# Mutational analysis of a minibinder against a Snodgrassella LprI-like protein

A single phenylalanine stands out among the largely charged and polar side chains of a helical site on the target, a lysozyme inhibitor LprI-like N-terminal domain-containing protein from Snodgrassella.

Target sequence: MSIIKYFGICLFTYLPLSALAAQTVTIASEWDLRMECSNSTPSEAEMTRCLKAKALKSQKELQNTEEKLIKKISKWDEDPSYINIAKANLTAANKEFIKYRDAQCKFNYSLGGGAIENALEMLLFSCIAELNNRRNQQLINLMSYISIK

Starting minibinder, 64 residues: MTQKEIARRIFRRNTFLFREFYIHDLEEAGKEPSPEASEEEFLEWAAKELKENYGLDVSKEDLR

Co-folded model of the target and the binder:
């Protein structure tokens, strides 16, 4: 019997454990996002384009999650007054998140000092992507609190 | 909410990020990122972005 056959059996045994571990969500840091783009693109311009694409993707995903959560709250098994309060509070929190995100990422951008624009944009776009992805996961986790009618 | 109202909300809340994406796209096209770039060109670009990336069919007039 070959070593390959034994390793194949072990891999199947570990798949269920990997599936359980995959329920734990880890949000890629700014550093992780930069490394992902560095591994796939050879220049600063191409890295910046890659990071812009990640920021854009994170923005679309967050917008979709906000809409999904509002719709789920509208179906919440509660009195309409509590539904309306929750929707208003989520709307306000989403506005404040955007203000915080933009302020934080402007600060990150300023830490680039006199670097060239691509290097500054990498700081900005990686910051946007990480913060959007963290917010997105935060909102996803809250959906389990809502029992629908 | 209509598509127009949704698009306007997204754009107005995220104007900083839309502007940074626009500046990046200008630089990639070899154009100068300038404060003199007309607001009309930015709004036209933003309407395209909302359509292409959010599926929201709006005009620059809807974003004013």
């Amino acid at each position: 019997m070959s070593i390959i056959k034994y390793f194949g059996i072990c891999l199947f045994t570990y798949l269920p454990l990997s599936a359980l571990a995959a329920q734990t969500v880890t949000i890629a840091s700014e550093w992780d996002l930069r490394m992902e783009c560095s591994n796939s693109t050879p220049s600063e311009a191409e890295m910046t384009r890659c990071l812009k694409a990640k920021a854009l993707k994170s923005q679309k995903e967050l917008q979709n999650t906000e809409e999904k959560l509002i719709k789920k709250i509208s179906k919440w098994d509660e009195d309409p007054s509590y539904i309306n309060i929750a929707k208003a509070n989520l709307t306000a929190a989403n506005k404040e998140f955007i203000k915080y995100r933009d302020a934080q990422c402007k600060f990150n951008y300023s830490l680039g000092g006199g670097a060239i624009e691509n290097a500054l944009e990498m700081l900005l776009f990686s910051c946007i992507a990480e913060l959007n992805n963290r917010r997105n996961q935060q909102l996803i986790n809250l959906m389990s609190y809502i029992s629908i009618k | 909410m209509t598509q127009k109202e949704i698009a306007r909300r997204i754009f107005r809340r995220n104007t900083f990020l839309f502007r940074e994406f626009y500046i990046h796209d200008l630089e990639e096209a070899g154009k100068e990122p300038s404060p003199e770039a007309s607001e009309e060109e930015f709004l036209e670009w933003a309407a395209k972005e909302l359509k292409e990336n959010y599926g929201l069919d709006v005009s620059k007039e809807d974003l004013r």

All structures and binding effects described here are inferred by computation, not observed in experiments.

That phenylalanine, target Phe125, lies against Phe21 and His24 of the binder's first helix. This helix supplies most of the starting interface, while Asn53 and Tyr54 on the binder's second helix reach target Leu56 and Lys60. Each step introduces mutations into the best binder so far, called the reference, and is compared with it.

Step 1. E27P and E28W alter neighboring positions in the first helix. Binder Glu27 sits near the like charges of target Glu117 and Glu121, and Glu28 forms a salt bridge with target Arg49. Predicted affinity is far lower, and the starting design remains the reference. The variant cannot be placed reliably on the target. Proline may distort the helix, although its effect cannot be separated from that of replacing the salt bridge.

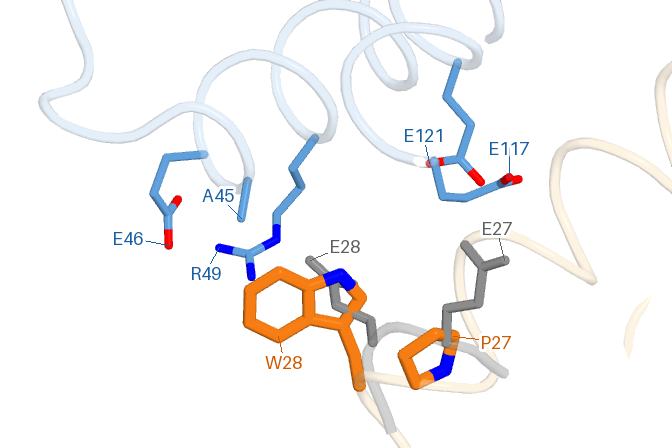
E27P and E28W near target Glu46, Arg49, Glu117 and Glu121, with old side chains in gray, new ones in orange and target residues in blue. Dashes in these pictures mark polar contacts in a single prediction; only those that persist from model to model count as bonds in the text.

Step 2. R13K changes an arginine that rests against target Lys95 and Ile98, and F21N replaces the ring seated among target Lys52, Ala55, Leu56 and Phe125. Computed binding goes down sharply, so the pair is dropped. No dependable binding mode emerges. A small, polar asparagine probably covers this mostly nonpolar patch poorly, though the lysine may also contribute.

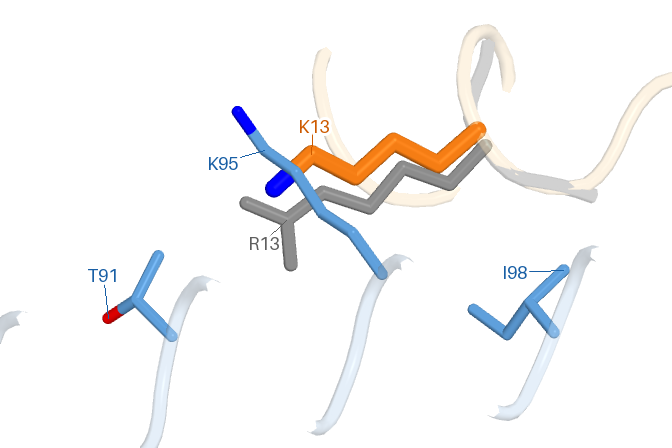
R13K, overlaid on the reference pose, with target Thr91, Lys95 and Ile98.

Step 3. I6G removes a side chain that only grazes target Glu67, while F21E puts an acid in place of the ring beside target Leu56 and Phe125. The variant is predicted to bind much more weakly and is set aside. Its position on the target is uncertain. Glycine tends to destabilize helices, and burying a carboxylate is costly, so either mutation could be responsible.

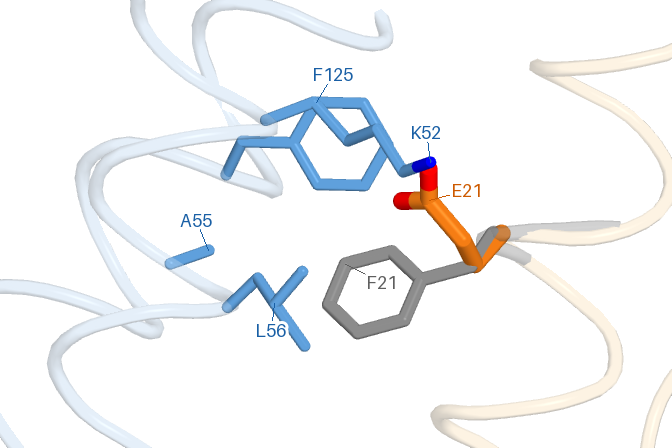
F21E, superimposed on the reference pose, among target Lys52, Ala55, Leu56 and Phe125.

Step 4. R9E reverses a first-helix charge that has no persistent target partner, and Y54R replaces the second-helix tyrosine lying against target Lys60. The predicted effect is strongly negative, and neither is kept. Binder Glu9 brushes target Lys95, Arg54 still lies against target Lys60, and binder Arg13 gains a salt bridge to target Glu66. Placing arginine beside lysine may introduce repulsion that outweighs this gain.

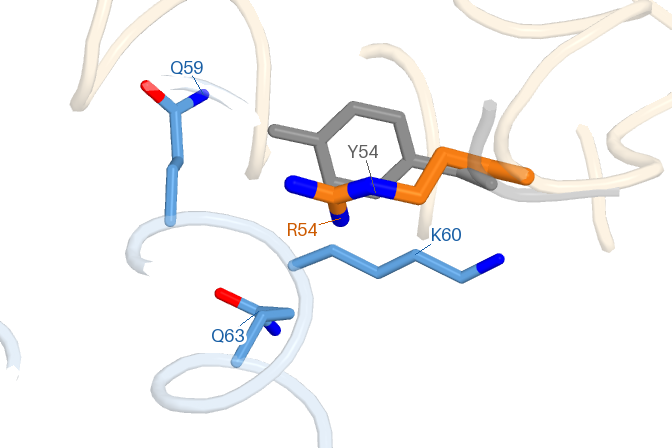
Y54R beside target Gln59, Lys60 and Gln63.

Step 5. F16R replaces a ring that contacts target Asp102, Lys106 and Leu124, and D25Y removes the acid paired with target Lys52. Together they are expected to reduce affinity greatly, leaving the reference unchanged. The modelled complex is too uncertain to show new contacts. Lost nonpolar packing and a lost salt bridge are both plausible causes.

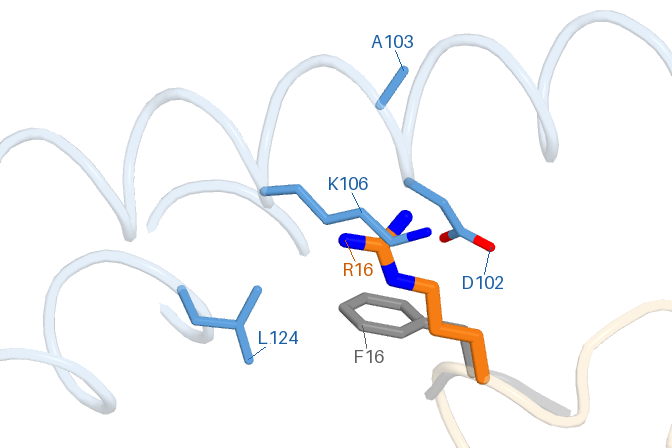
F16R, laid onto the reference pose, with target Asp102, Ala103, Lys106 and Leu124.

Step 6. R13M removes the charge from the side chain beside target Lys95 and Ile98, while L17Q puts an amide where leucine meets target Gln59 and Ile128. Predicted affinity is much lower, and the variant is discarded. It adopts no well-defined pose. Glutamine may be a poor partner for target Ile128, but the methionine cannot be excluded as a cause.

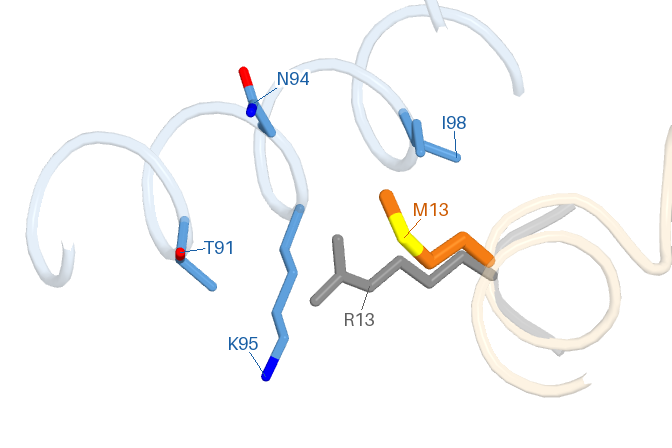
R13M, overlaid on the reference pose, near target Thr91, Asn94, Lys95 and Ile98.

Step 7. F21K and H24Q change the binder residues that share target Lys52 and Phe125. The histidine also touches target Thr48 and hydrogen-bonds to target Glu121. Computed binding goes down steeply, and the reference stands. With no trustworthy placement to inspect, one inference is that flexible polar chains cannot replace the flat rings around the target's phenylalanine.

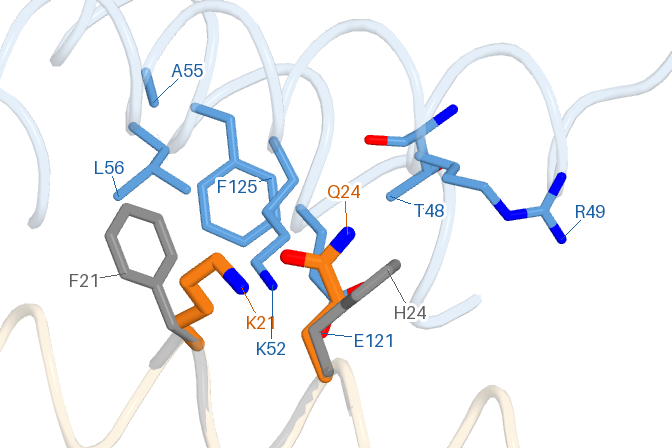
F21K and H24Q, superimposed on the reference pose, with target Thr48, Lys52, Leu56, Glu121 and Phe125.

Step 8. N14L replaces an asparagine that hydrogen-bonds to target Arg101, and D25E lengthens the acid that pairs with target Lys52. The predicted effect is large and negative, so both are rejected. The binding geometry is unresolved. A leucine side chain cannot accept a hydrogen bond, and glutamate, despite keeping the charge, may position it less well.

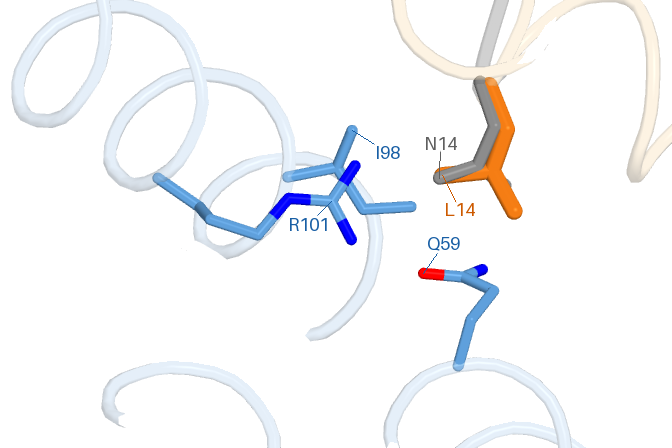
N14L, laid onto the reference pose, beside target Gln59, Ile98 and Arg101.

Step 9. R13Q shortens the side chain lying along target Lys95 and Ile98, and F21Y adds a hydroxyl to the ring beside target Leu56 and Phe125. This variant is predicted to bind far more weakly and is not retained. Binder Gln13 keeps only target Ile98, while Tyr21 preserves the ring's contacts and, like binder Tyr54, gains a hydrogen bond to target Gln59. However, binder Leu17 and Asn53 lose their packing against target Gln59 and Leu56, respectively. The added hydrogen bonds may not repay the disturbed packing.

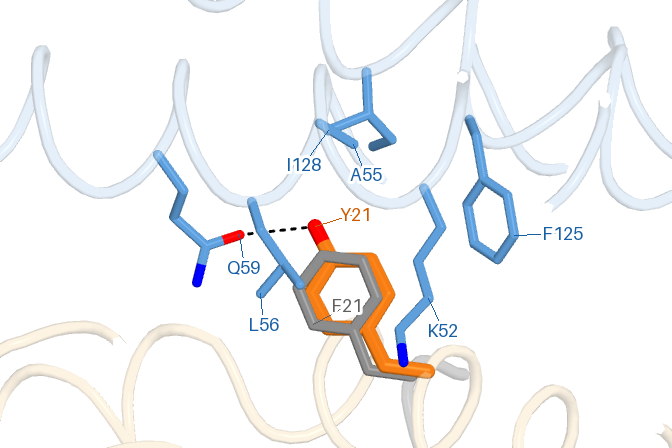
F21Y among target Lys52, Ala55, Leu56, Gln59, Phe125 and Ile128.

Step 10. F21R and H24R substitute arginines for the binder rings that contact target Lys52 and Phe125. They are expected to reduce affinity severely, and the starting design stays in place. No credible arrangement of the complex results. Positive charges beside target Lys52, together with lost ring packing, offer a likely explanation.

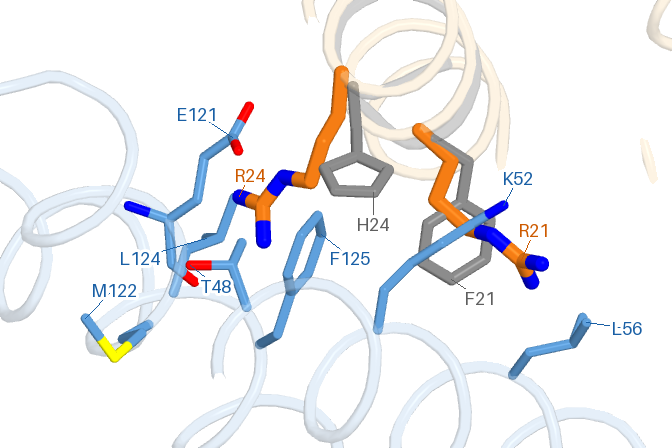
F21R and H24R, overlaid on the reference pose, with target Thr48, Lys52, Leu56, Glu121 and Phe125.

Step 11. I6M changes the residue in glancing contact with target Glu67, and E27R reverses the charge near target Glu117 and Glu121. Predicted affinity is higher, and this variant becomes the reference. Binder Met6 now rests against target Glu67, while Arg27 lies along target Glu117 and forms a salt bridge with target Glu121. Turning repulsion into attraction is a plausible reason, although the longer reach of methionine may share the credit.

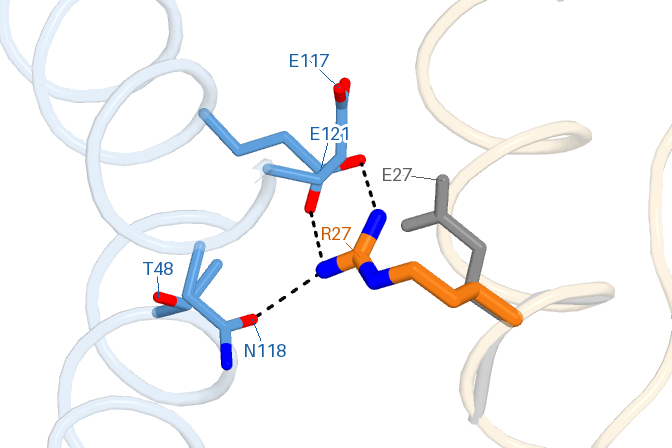
E27R near target Thr48, Glu117, Asn118 and Glu121.

Step 12. R13H replaces an arginine that contacts target Ile98 in the new reference, and N53W enlarges a second-helix residue that now only skims target Leu56 and Lys60. Computed binding goes down, so the step 11 design is retained. Binder Trp53 settles against target Leu56 and makes a backbone hydrogen bond with target Lys60, but His13 scarcely reaches target Ile98. The loss at position 13 may exceed any benefit from the tryptophan.

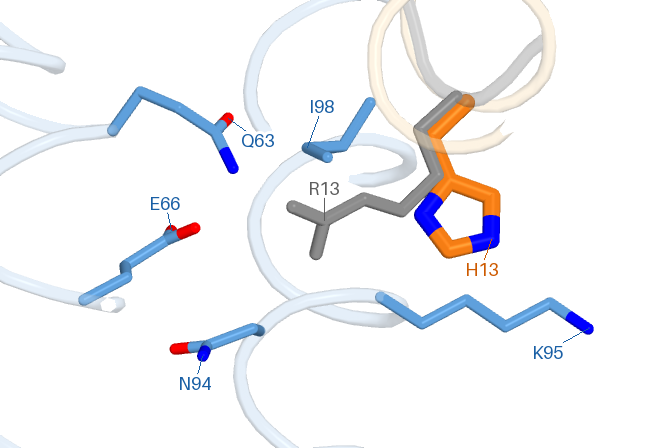
R13H with target Gln63, Glu66, Asn94, Lys95 and Ile98.

Step 13. I10L reshapes the side chain against target Gln63, and R27Y replaces the arginine that touches target Glu117 and pairs with target Glu121. The predicted effect is strongly negative, and neither mutation carries forward. Binder Tyr27 keeps the Glu117 contact without the salt bridge, and binder Met6 loses its packing against target Glu67. Elsewhere, binder Leu10 and Asn14 gain contact with target Gln59, and the second helix adds interactions with target Leu56 and Lys60. These additions apparently fail to offset the losses, of which the charge pair may matter most.

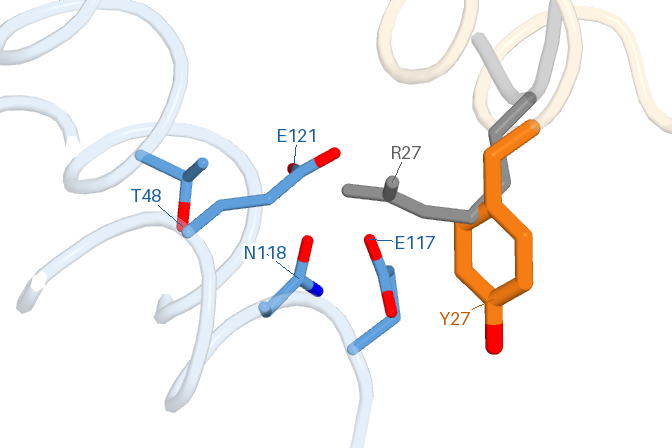
R27Y beside target Thr48, Glu117, Asn118 and Glu121.

Step 14. I23Y changes a residue that lightly touches target Glu121, and E28Y replaces the acid bridged to target Arg49. The pair is expected to enhance affinity and is carried into the reference. Binder Tyr28 lies against target Glu46 and Arg49 and hydrogen-bonds to the glutamate, whereas Tyr23 has no lasting target contact. Binder His24 gains packing and a hydrogen bond with target Arg49, and Arg13 regains target Lys95. Tyr28 probably suits this mixed-charge patch by offering both a broad ring and a hydroxyl, though Tyr23 could help indirectly.

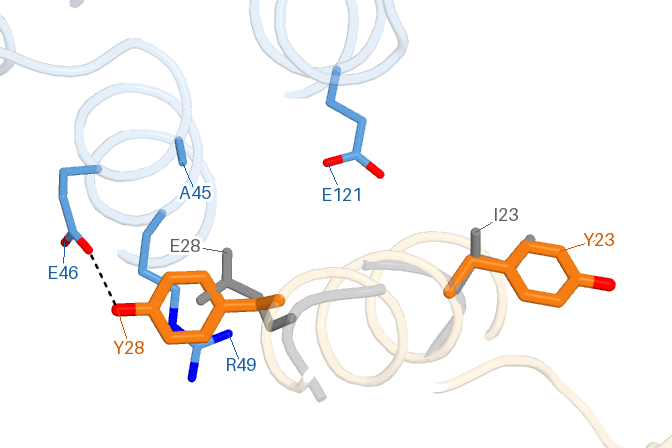
I23Y and E28Y with target Ala45, Glu46, Arg49 and Glu121.

Step 15. E20Y replaces a glutamate resting on target Leu124. R27L removes an arginine that now hydrogen-bonds to target Asn118 as well as engaging target Glu117 and Glu121. Predicted affinity is far lower, and the step 14 design remains the reference. The variant has no reliable pose. Leucine cannot reproduce the arginine's polar interactions, and the bulk of tyrosine may add a separate penalty.

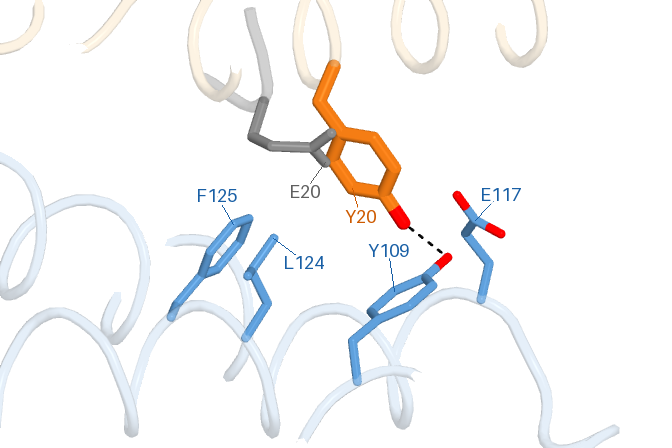
E20Y near target Tyr109, Glu117, Leu124 and Phe125.

Step 16. F16E replaces the ring against target Asp102, Lys106 and Leu124, and F21L replaces the one among target Lys52, Ala55, Leu56 and Phe125. Computed binding goes down by a wide margin, and the pair is dropped. The binder docks differently, with its Glu16 touching target Leu56 and forming a salt bridge to target Lys60, and its Leu21 meeting target Gln59. This suggests that one or both phenylalanines help fix the helix's position along the site.

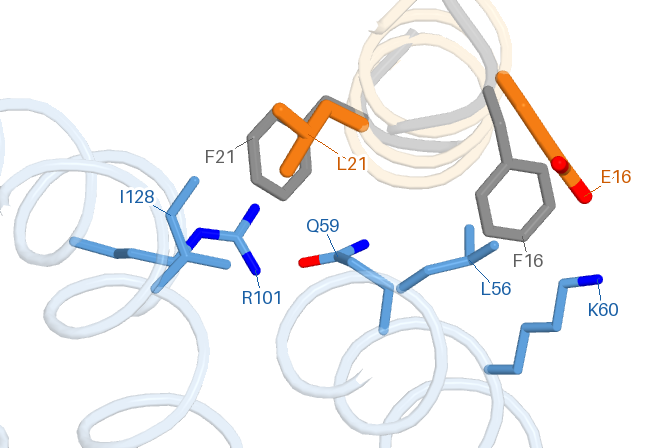
F16E and F21L, with the reference binder laid onto the variant's pose, near target Leu56, Gln59, Lys60, Arg101 and Ile128.

Step 17. E20H alters the residue against target Leu124, and E49Y changes a second-helix glutamate with no consistent target contact. The variant is predicted to bind much more weakly, so the reference holds. Binder His20 touches target Tyr109 and Leu124, and binder Tyr49 reaches target Leu56. The pose shifts, however, separating binder Arg13 from target Lys95 and Ile98, and binder Leu17 from target Gln59. The new contacts may draw the binder out of a more favorable position.

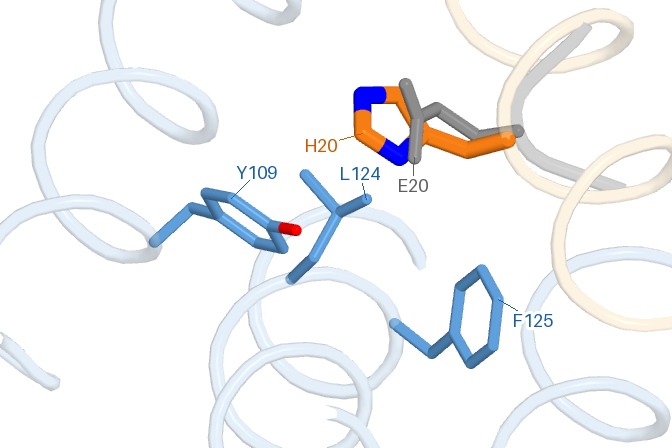
E20H beside target Tyr109, Leu124 and Phe125.

Step 18. F21I puts a branched aliphatic chain in place of the ring beside target Leu56 and Phe125, and R27L removes the arginine engaging target Glu117, Asn118 and Glu121. The predicted effect is again large and negative, and both are discarded. No clear binding mode is found. Hydrophobicity alone may be insufficient at position 21, but the missing salt bridge could also account for the result.

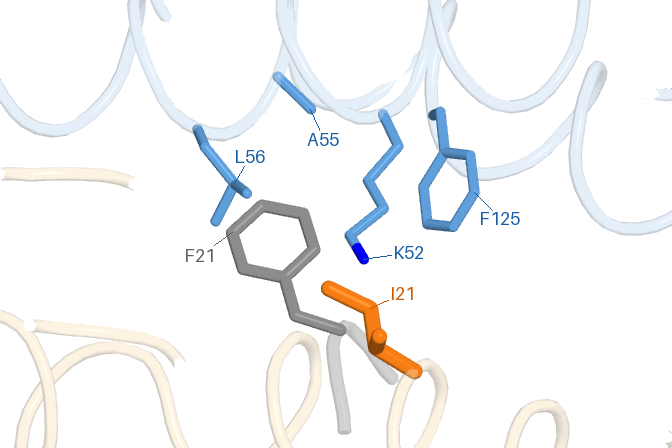
F21I among target Lys52, Ala55, Leu56 and Phe125.

Step 19. M6N shortens the side chain against target Glu67, and N14L removes the amide hydrogen-bonded to target Arg101. These mutations are expected to reduce affinity greatly and are not adopted. The complex cannot be modelled with confidence. N14L also appears in step 8 with a similar outcome, which points to the lost hydrogen bond, although neither step isolates it.

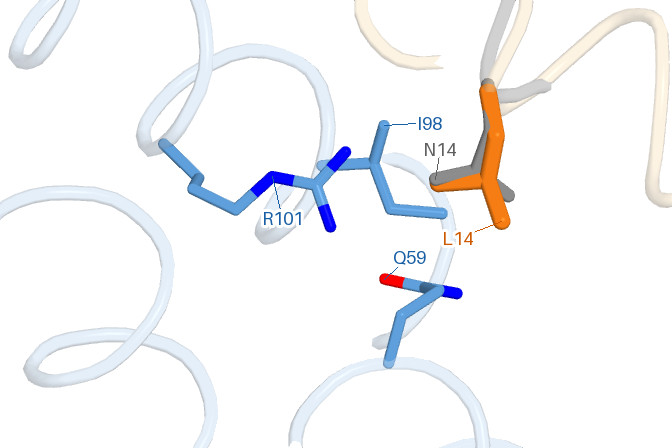
N14L, superimposed on the reference pose, with target Gln59, Ile98 and Arg101.

The best design overall is the one from step 14, which carries I6M, I23Y, E27R and E28Y. It is predicted to bind far more tightly than the starting design, and its interface is modelled with confidence.

Final sequence: MTQKEMARRIFRRNTFLFREFYYHDLRYAGKEPSPEASEEEFLEWAAKELKENYGLDVSKEDLR

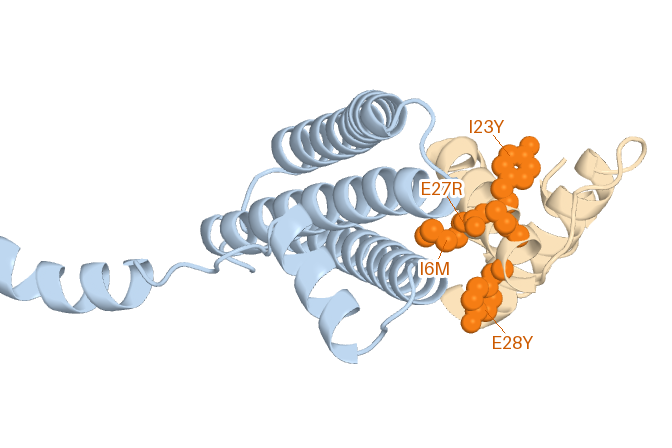
The whole final complex, with the target in pale blue, the binder in pale orange and the side chains introduced by I6M, I23Y, E27R and E28Y as orange spheres.

For this target, the predictions favor a helix with a nonpolar center flanked by well-matched polar groups. Because the mutations come in pairs, preferences at single positions are inferences. At the center, binder Phe21 fits among target Lys52, Ala55, Leu56 and Phe125, and every variant that replaces it has much lower predicted affinity, even with tyrosine, leucine or isoleucine. Binder Phe16 and Leu17 extend this nonpolar surface to target Leu124 and Ile128.

Around that center, the favored binder has a hydrogen-bond acceptor at position 14 for target Arg101, a histidine at 24 that covers target Phe125 while bonding to target Arg49 and Glu121, and an acid at 25 for target Arg49 and Lys52. It presents arginine at 27 to target Glu117, Asn118 and Glu121, and tyrosine at 28 to target Glu46 and Arg49. The long side chains of binder Met6 and Arg13 reach target Glu67 and Ile98, respectively, while binder Tyr54 offers an uncharged ring to target Lys60.

The predictions argue against charged or polar replacements in the nonpolar center, proline or glycine in the contact helix, and like charges facing target Glu121 or Lys60. They also disfavor added contacts that come at the expense of existing packing or of the charge pair at binder position 27.